Client: My target is the bacterial toxin Y4kP, and my binder is a nanobody.

Target sequence: MKIEWLPVAEKNRASQLAYVAERNLWAAIDMGDAIEAAVERLVEHPHIGRLGRREGTRELVVVGTPYVIAYRIESETVVILRLLHGAQRWPRRL

Starting nanobody: EVQLQASGGGLVQAGGSLRLSCAASGRISSILIVAWFRQAPGKEREFVTAIIWSSDLTSYTDSVKGRFTISRDNAKNTVYLEMNSLKPEDTAVYYCATVTKKPPAPHTDPEIYNYWGQGTQVTVSS

Predicted complex (target, then binder):
């Protein structure tokens, strides 16, 4: 499977990592590694995420972090729609 | 295994600017963080700023926020420290350093850094 990040999802990732890095660079490294590991799991096993709140989407918890990847599967591509904090209110549209 | 070469120091008047460089060679793929430390006469070496090698994420000590900028040029394996609005209190020998293994200690602790460049003197006159 191939991975595609929507621009908004890349912005989610960058903003969250920058916020963490300001306070603790080791935590930012760990979070970046955890996100990358979660994405690698989707490359190999795209259906492991639970069915998402929006039809046609799936959600994968990023292990060891408070984050959830919202994504969909399009043909041979996993499209990363958002990277969201699990305690935050989910957007109505992905 | 990692060699660091720091340069760019000099004498500048207060309010002036300098740009320091830290060129990395050797096993650069193992670098996790590149940091700048400084040591003024009679004082302990103190953390200034750091950048995560792989993602350009940064951290700054409070006294330099808004005045100093750390950046990385991937093509040259070089980290830069752009110093603006310099003050006499910034006078120190500046060192770049890197860590290649995550230790159980904060990134601001100089003892965790296992590769150090030679210092470059920055002198800010009033």
């Amino acid at each position: 499977m191939k991975i595609e990040w929507l621009p908004v999802a890349e912005k989610n990732r960058a903003s969250q990592l920058a916020y963490v890095a300001e306070r603790n660079l080791w935590a930012a490294i760990d979070m970046g590694d955890a996100i990358e590991a979660a994405v690698e799991r989707l490359v190999e096993h795209p259906h492991i995420g639970r069915l998402g709140r929006r039809e046609g989407t799936r959600e994968l918890v990023v292990v060891g972090t408070p984050y959830v990847i919202a994504y969909r599967i399009e043909s041979e591509t996993v499209v990363i729609l958002r990277l969201l904090h699990g305690a935050q209110r989910w957007p109505r549209r992905l | 295994e990692v060699q660091l070469q720091a340069s760019g120091g000099g004498l500048v008047q207060a309010g002036g600017s300098l740009r320091l460089s830290c060129a990395a060679s050797g096993r650069i793929s193992s670098i996790l963080i590149v940091a700048w430390f400084r040591q003024a006469p009679g004082k302990e070496r103190e953390f200034v700023t750091a950048i995560i090698w792989s993602s350009d994420l940064t951290s700054y000590t409070d006294s330099v926020k808004g005045r100093f900028t750390i950046s990385r040029d991937n093509a040259k394996n070089t980290v830069y420290l752009e110093m603006n609005s310099l003050k006499p209190e910034d006078t120190a020998v500046y060192y770049c350093a890197t860590v290649t293994k995550k230790p159980p200690a904060p990134h601001t602790d100089p003892e965790i850094y296992n590769y150090w460049g030679q210092g470059t003197q920055v002198t800010v006159s009033s």

Where is the site?

Consultant: On a mostly helical stretch from target Leu17 to Asp30, where hydrophobic Leu25, Trp26 and Ile29 lie between acidic Glu22 and Asp30. Numbering runs sequentially along each chain, without an antibody scheme. All structures and outcomes here are computed, with no experimental check. Each candidate makes changes to the template, the best nanobody so far.

Client: Binder Leu32 and Lys102 rest against target Trp26, and Lys102 forms a salt bridge with target Asp30. How does L32D+K102V rank against the template?

Consultant: Below it in predicted binding, with no reliable pose. Aspartate probably suits the aromatic ring poorly, and valine cannot form the salt bridge.

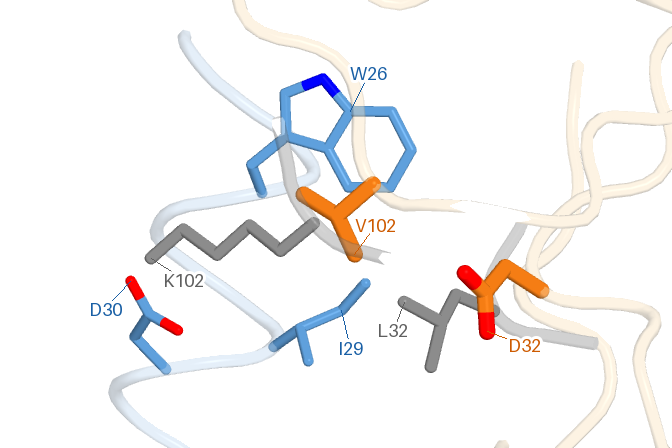
K102V and L32D near target Trp26, Ile29 and Asp30, with old side chains gray, new ones orange and target residues blue. Each close-up shows one of several predicted models, with close polar atoms joined by dashes; the text goes by what most predictions agree on, which may be fewer bonds.

Client: Binder Ile112, like Lys102, touches target Trp26. Which way does binding move with K102N+I112Y?

Consultant: Downward, in the prediction, and the pose is uncertain. Asparagine lacks lysine's reach and charge, while tyrosine may crowd the ring.

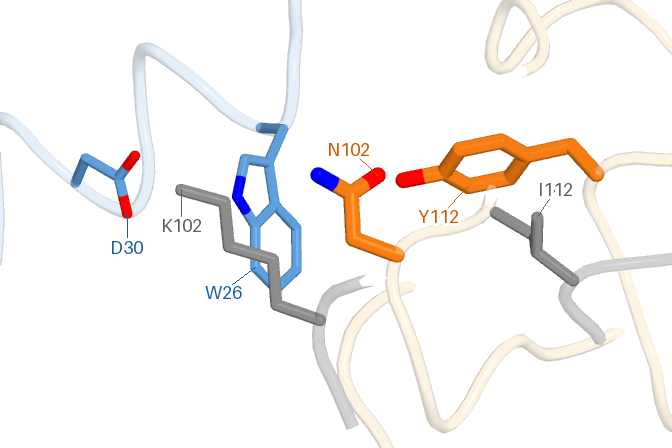
K102N and I112Y near target Trp26 and Asp30.

Client: Binder Ile52 lies against target Leu25 and Ile29, while Lys102 pairs with Asp30. Weaker or stronger with I52L+K102L?

Consultant: Predicted weaker, without a dependable pose. Leucine keeps position 52 hydrophobic, so I suspect the lost charge at 102, though altered branching could also matter.

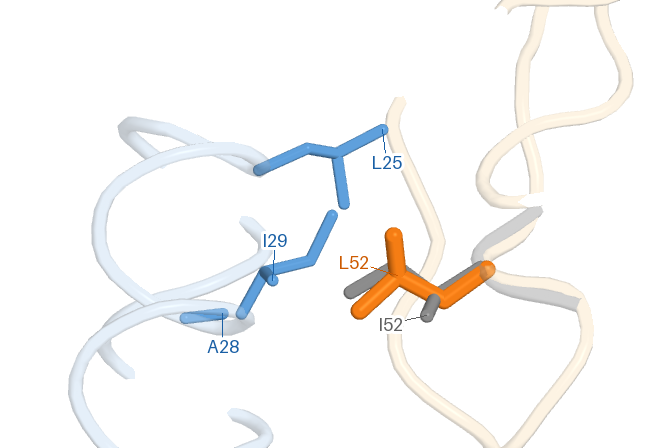
I52L laid onto the earlier pose, beside target Leu25, Ala28 and Ile29.

Client: Binder Ile31 has no steady contact, and Pro103 touches target Trp26. Could I31R+P103S cost some grip?

Consultant: No, the predicted grip tightens greatly, and this becomes the template. Ser103 hydrogen-bonds to target Trp26 through its backbone, perhaps helped by release from proline's rigid ring. Arg31 makes no steady contact, but its contribution cannot be separated out.

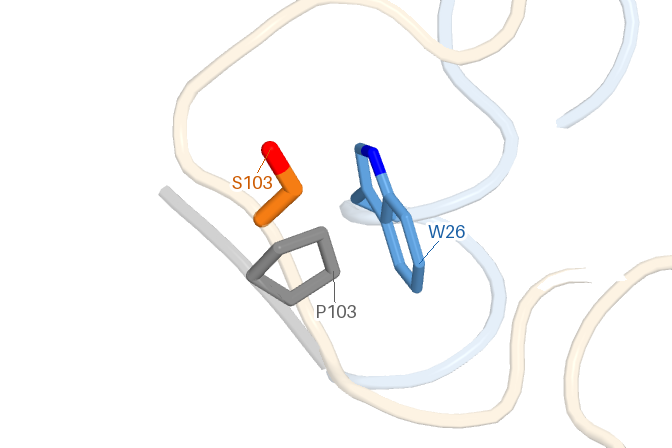
P103S beside target Trp26.

Client: Binder Ile33 sits against target Leu25 and Trp26, Ala50 grazes Leu25, and Lys102 meets Trp26 and Asp30. Is I33Y+A50L+K102L a stronger or weaker candidate?

Consultant: Much weaker, the predictions suggest, with no clear placement. Two larger side chains may overfill the space around target Leu25, and the charge at 102 goes too.

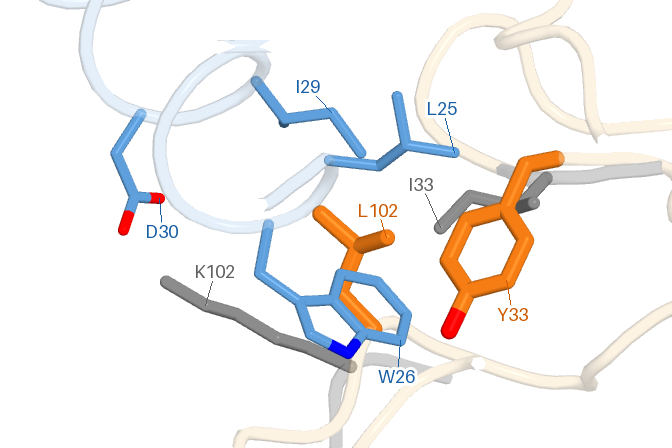
K102L and I33Y laid onto the earlier pose, near target Leu25, Trp26, Ile29 and Asp30.

Client: Binder Leu32 touches target Trp26, and Ile51 brushes Leu25. Binder His107 contacts target Asn24 and Leu25, hydrogen-bonding to the latter's backbone. Is L32W+I51Y+H107F a downgrade?

Consultant: Yes, a large predicted downgrade, and no convincing pose emerges. Phenylalanine cannot make histidine's hydrogen bond, and the other aromatics may be too bulky.

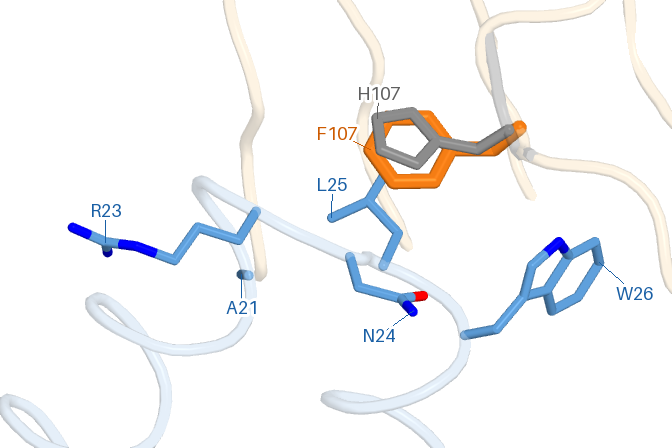
H107F laid onto the earlier pose, near target Ala21, Arg23, Asn24, Leu25 and Trp26.

Client: Binder Ile28 lacks steady contact, Leu32 leans on target Trp26, and Ala105 bonds to that tryptophan through its backbone. Where does I28T+L32I+A105L rank?

Consultant: Above the template in predicted binding, so it takes over. Ile32 and Leu105 preserve those contacts, and Thr28 makes no steady one. Binder Ser103 trades its hydrogen bond for packing against target Trp26. The fit around the ring may be better, but the contacts do not clearly explain the gain.

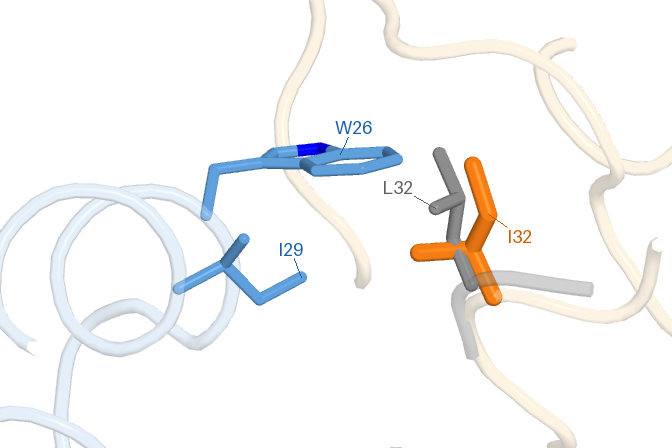
L32I near target Trp26 and Ile29.

Client: Binder Ala50 skims target Leu25, and Thr58 skims Ala21, Glu22 and Leu25. Binder Ser59 touches target Glu22 and Leu25, hydrogen-bonding to Glu22's backbone. Which way does binding go with A50L+T58I+S59Q?

Consultant: Sharply downward, as modelled, with the pose unresolved. All three side chains grow, possibly crowding target Leu25, and glutamine may be too long for serine's bond.

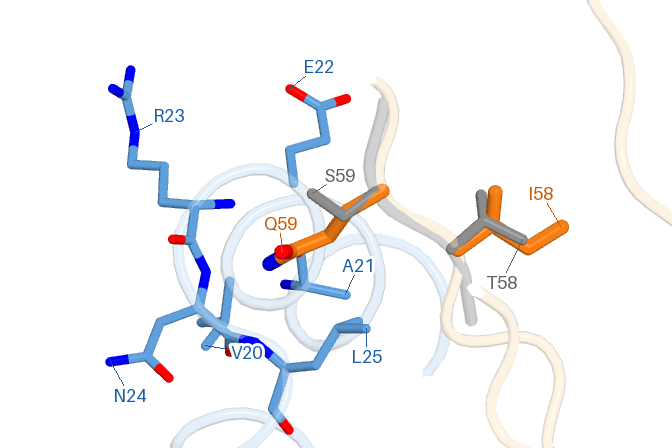
S59Q and T58I laid onto the earlier pose, beside target Val20 through Leu25.

Client: Binder Ile33 contacts target Leu25 and Trp26, while His107 holds Asn24 and Leu25. Weaker or stronger with I33Y+H107G?

Consultant: Predicted far weaker, with no trustworthy pose. Glycine removes histidine's packing and hydrogen bond, and tyrosine may not fit where isoleucine does.

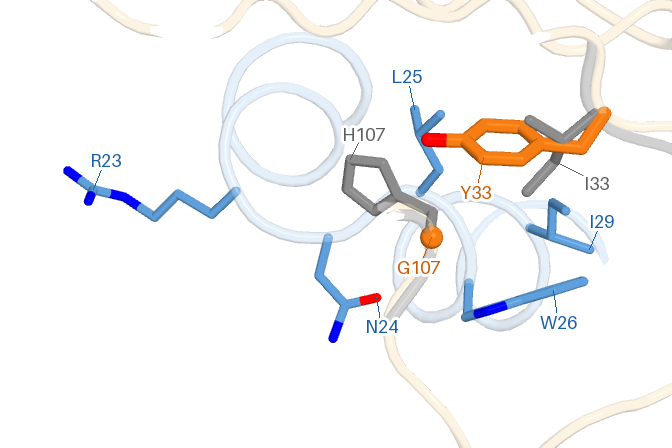
H107G and I33Y laid onto the earlier pose, near target Arg23 through Trp26 and Ile29.

Client: Binder Ile52 touches target Leu25 and Ile29; Leu57 touches Leu17, Ala18 and Ala21; Lys102 touches Trp26 and Asp30. Could I52V+L57I+K102I cost some grip?

Consultant: Yes, the predicted grip loosens greatly. Val52 keeps both partners, while Ile57 meets target Leu17, Leu25 and Ala28. Ile102 still touches Trp26, but the salt bridge disappears, as does binder Ser59's hydrogen bond. Hydrophobic contact apparently does not compensate for those polar links.

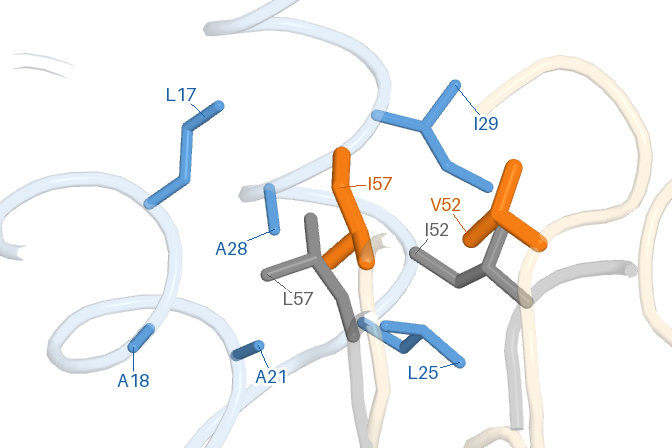
L57I and I52V near target Leu17, Ala18, Ala21, Leu25, Ala28 and Ile29.

Client: Binder Asp56 and Glu111 have no steady contacts, whereas Lys102 spans target Trp26 and Asp30. Is D56G+K102R+E111R a stronger or weaker candidate?

Consultant: Stronger, by prediction, and it becomes the template. Arg102 keeps both the packing and the salt bridge. Gly56 and Arg111 make no steady contact, and binder Ser103's packing on Trp26 fades. Arginine may suit this spot, or the binder's more positive charge may complement the site's acids.

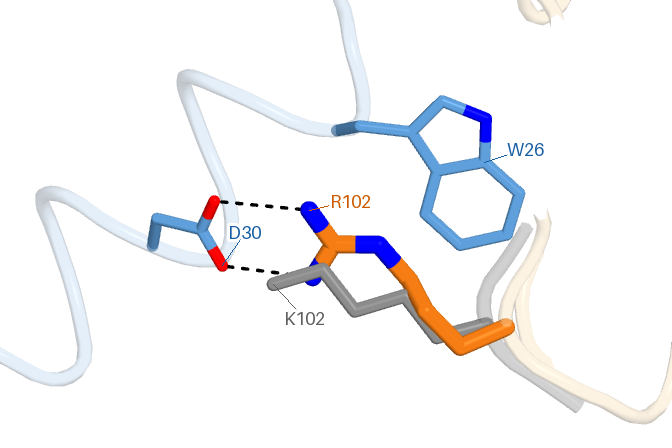
K102R beside target Trp26 and Asp30.

Client: Binder Leu57 touches target Leu17 and Ala21, Arg102 engages Trp26 and Asp30, and Ile112 touches Trp26. Is L57I+R102S+I112Y a downgrade?

Consultant: Yes, a steep predicted one, and the pose shifts. Ile57 retains only target Leu17, Ser102 only Trp26, and Tyr112 just grazes Asn24 and Trp26. Binder Ile32 leaves Trp26, and Ser59 leaves Glu22. Binder Arg31 now touches target Ile29 and forms salt bridges with Asp30 and Asp33, seemingly too little to offset those losses.

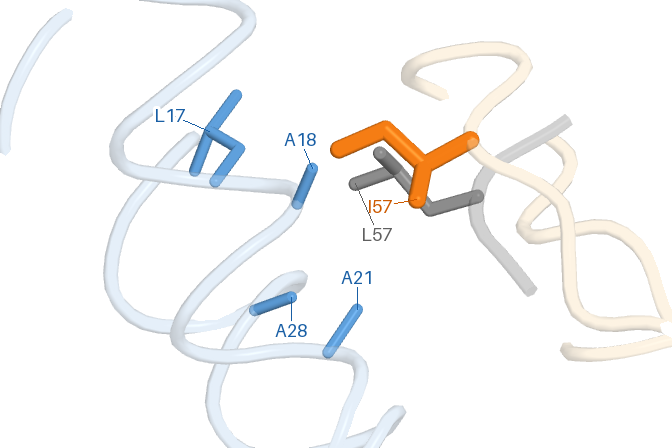
L57I near target Leu17, Ala18, Ala21 and Ala28.

Client: Binder Thr58 brushes target Ala21, Glu22 and Leu25, while Ser59 touches the last two and bonds to Glu22's backbone. How does T58M+S59V rank?

Consultant: Far below the template in predicted binding. Met58 has no steady contact, and Val59 touches all three target residues without the hydrogen bond. Binder Ile33 gains target Ile29, and Ser103 regains its backbone bond to Trp26. The missing serine hydroxyl is a plausible cause, though methionine may contribute.

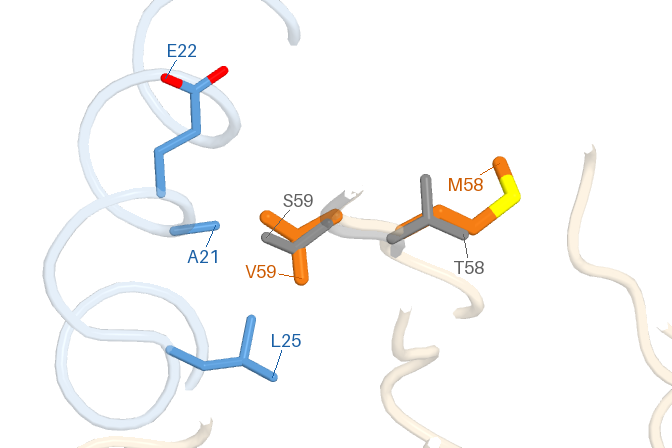
S59V and T58M, with the old binder laid onto the new pose, near target Ala21, Glu22 and Leu25.

Client: Binder Ile33 rests on target Leu25 and Trp26; Ile112 also meets Trp26, which Ser103 only grazes. Which direction does binding take with I33L+S103M+I112W?

Consultant: Steeply downward, in the prediction, with no settled pose. Reshaping one neighbor of target Trp26 and enlarging two others probably spoils the fit.

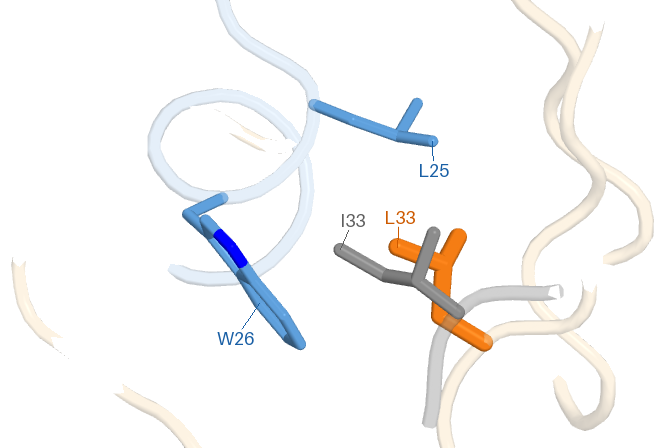
I33L beside target Leu25 and Trp26.

Client: Binder Ala50 lightly touches target Leu25, Ser59 holds Glu22 and Leu25, and Ile112 contacts Trp26. Weaker or stronger with A50I+S59R+I112Y?

Consultant: Predicted much weaker, and the placement is unreliable. Arginine could in principle pair with target Glu22, but all three replacements add bulk where room may be scarce.

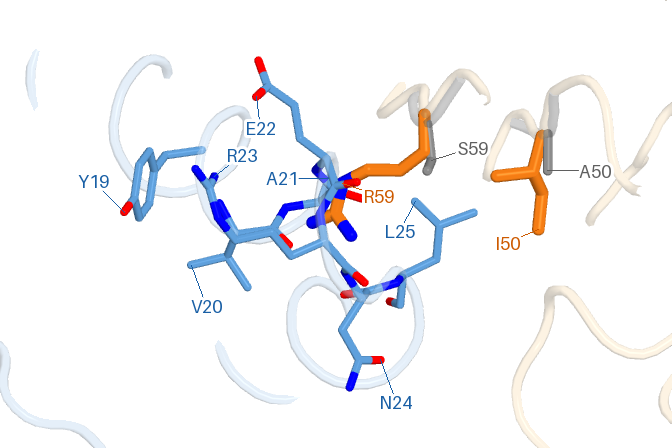
S59R and A50I laid onto the earlier pose, beside target Tyr19 through Leu25.

Client: Binder Ile33 touches target Leu25 and Trp26, with Ile112 against that ring and Ser103 at its fringe. Could I33M+S103T+I112F cost some grip?

Consultant: Yes, the modelled grip loosens markedly, leaving no credible pose. Both isoleucine positions stay hydrophobic, so shape may matter, although threonine's effect is inseparable.

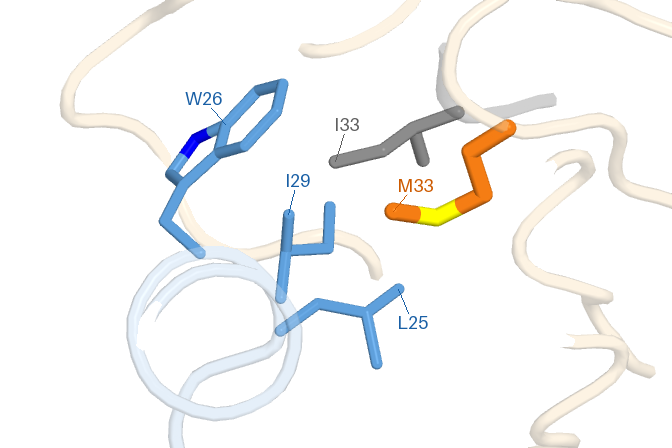
I33M near target Leu25, Trp26 and Ile29.

Client: Which design is best overall?

Consultant: The template carrying I28T+I31R+L32I+D56G+K102R+P103S+A105L+E111R. It is predicted to bind far better than the start, with a confidently modelled interface.

Final nanobody: EVQLQASGGGLVQAGGSLRLSCAASGRTSSRIIVAWFRQAPGKEREFVTAIIWSSGLTSYTDSVKGRFTISRDNAKNTVYLEMNSLKPEDTAVYYCATVTKRSPLPHTDPRIYNYWGQGTQVTVSS

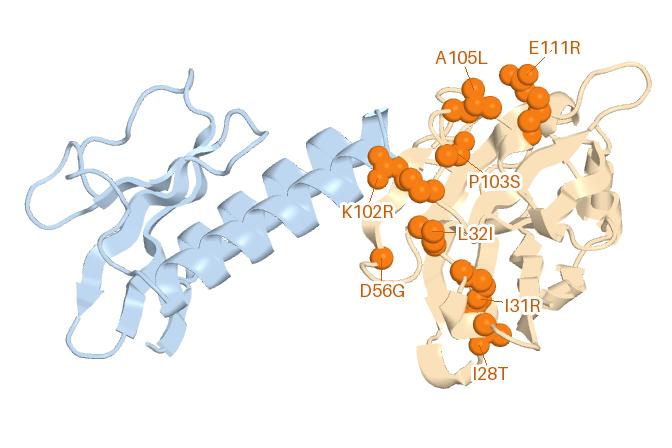
The whole final complex, with the target pale blue, the binder pale orange and side chains differing from the start as orange spheres.

Client: What does this target want from a binder?

Consultant: The predictions favor aliphatic side chains around target Leu25 and Trp26, from binder Ile32, Ile33, Ile52, Val99 and Ile112, with Leu57 covering target Leu17 and Ala21. They favor a long, positive residue at binder 102, lying along Trp26 and reaching Asp30, while binder Lys65 pairs with target Glu22. Binder Ser59 and His107 supply hydrogen bonds to the target's backbone, and binder 105 bonds to Trp26 through its own. Serine at 103 belongs to the largest predicted gain.

They disfavor a neutral residue at binder 102, replacing Ser59, His107 or Ile33, enlarging Ala50, and aromatics at 112. Since every candidate combines changes, these are patterns across candidates, with no position tested alone.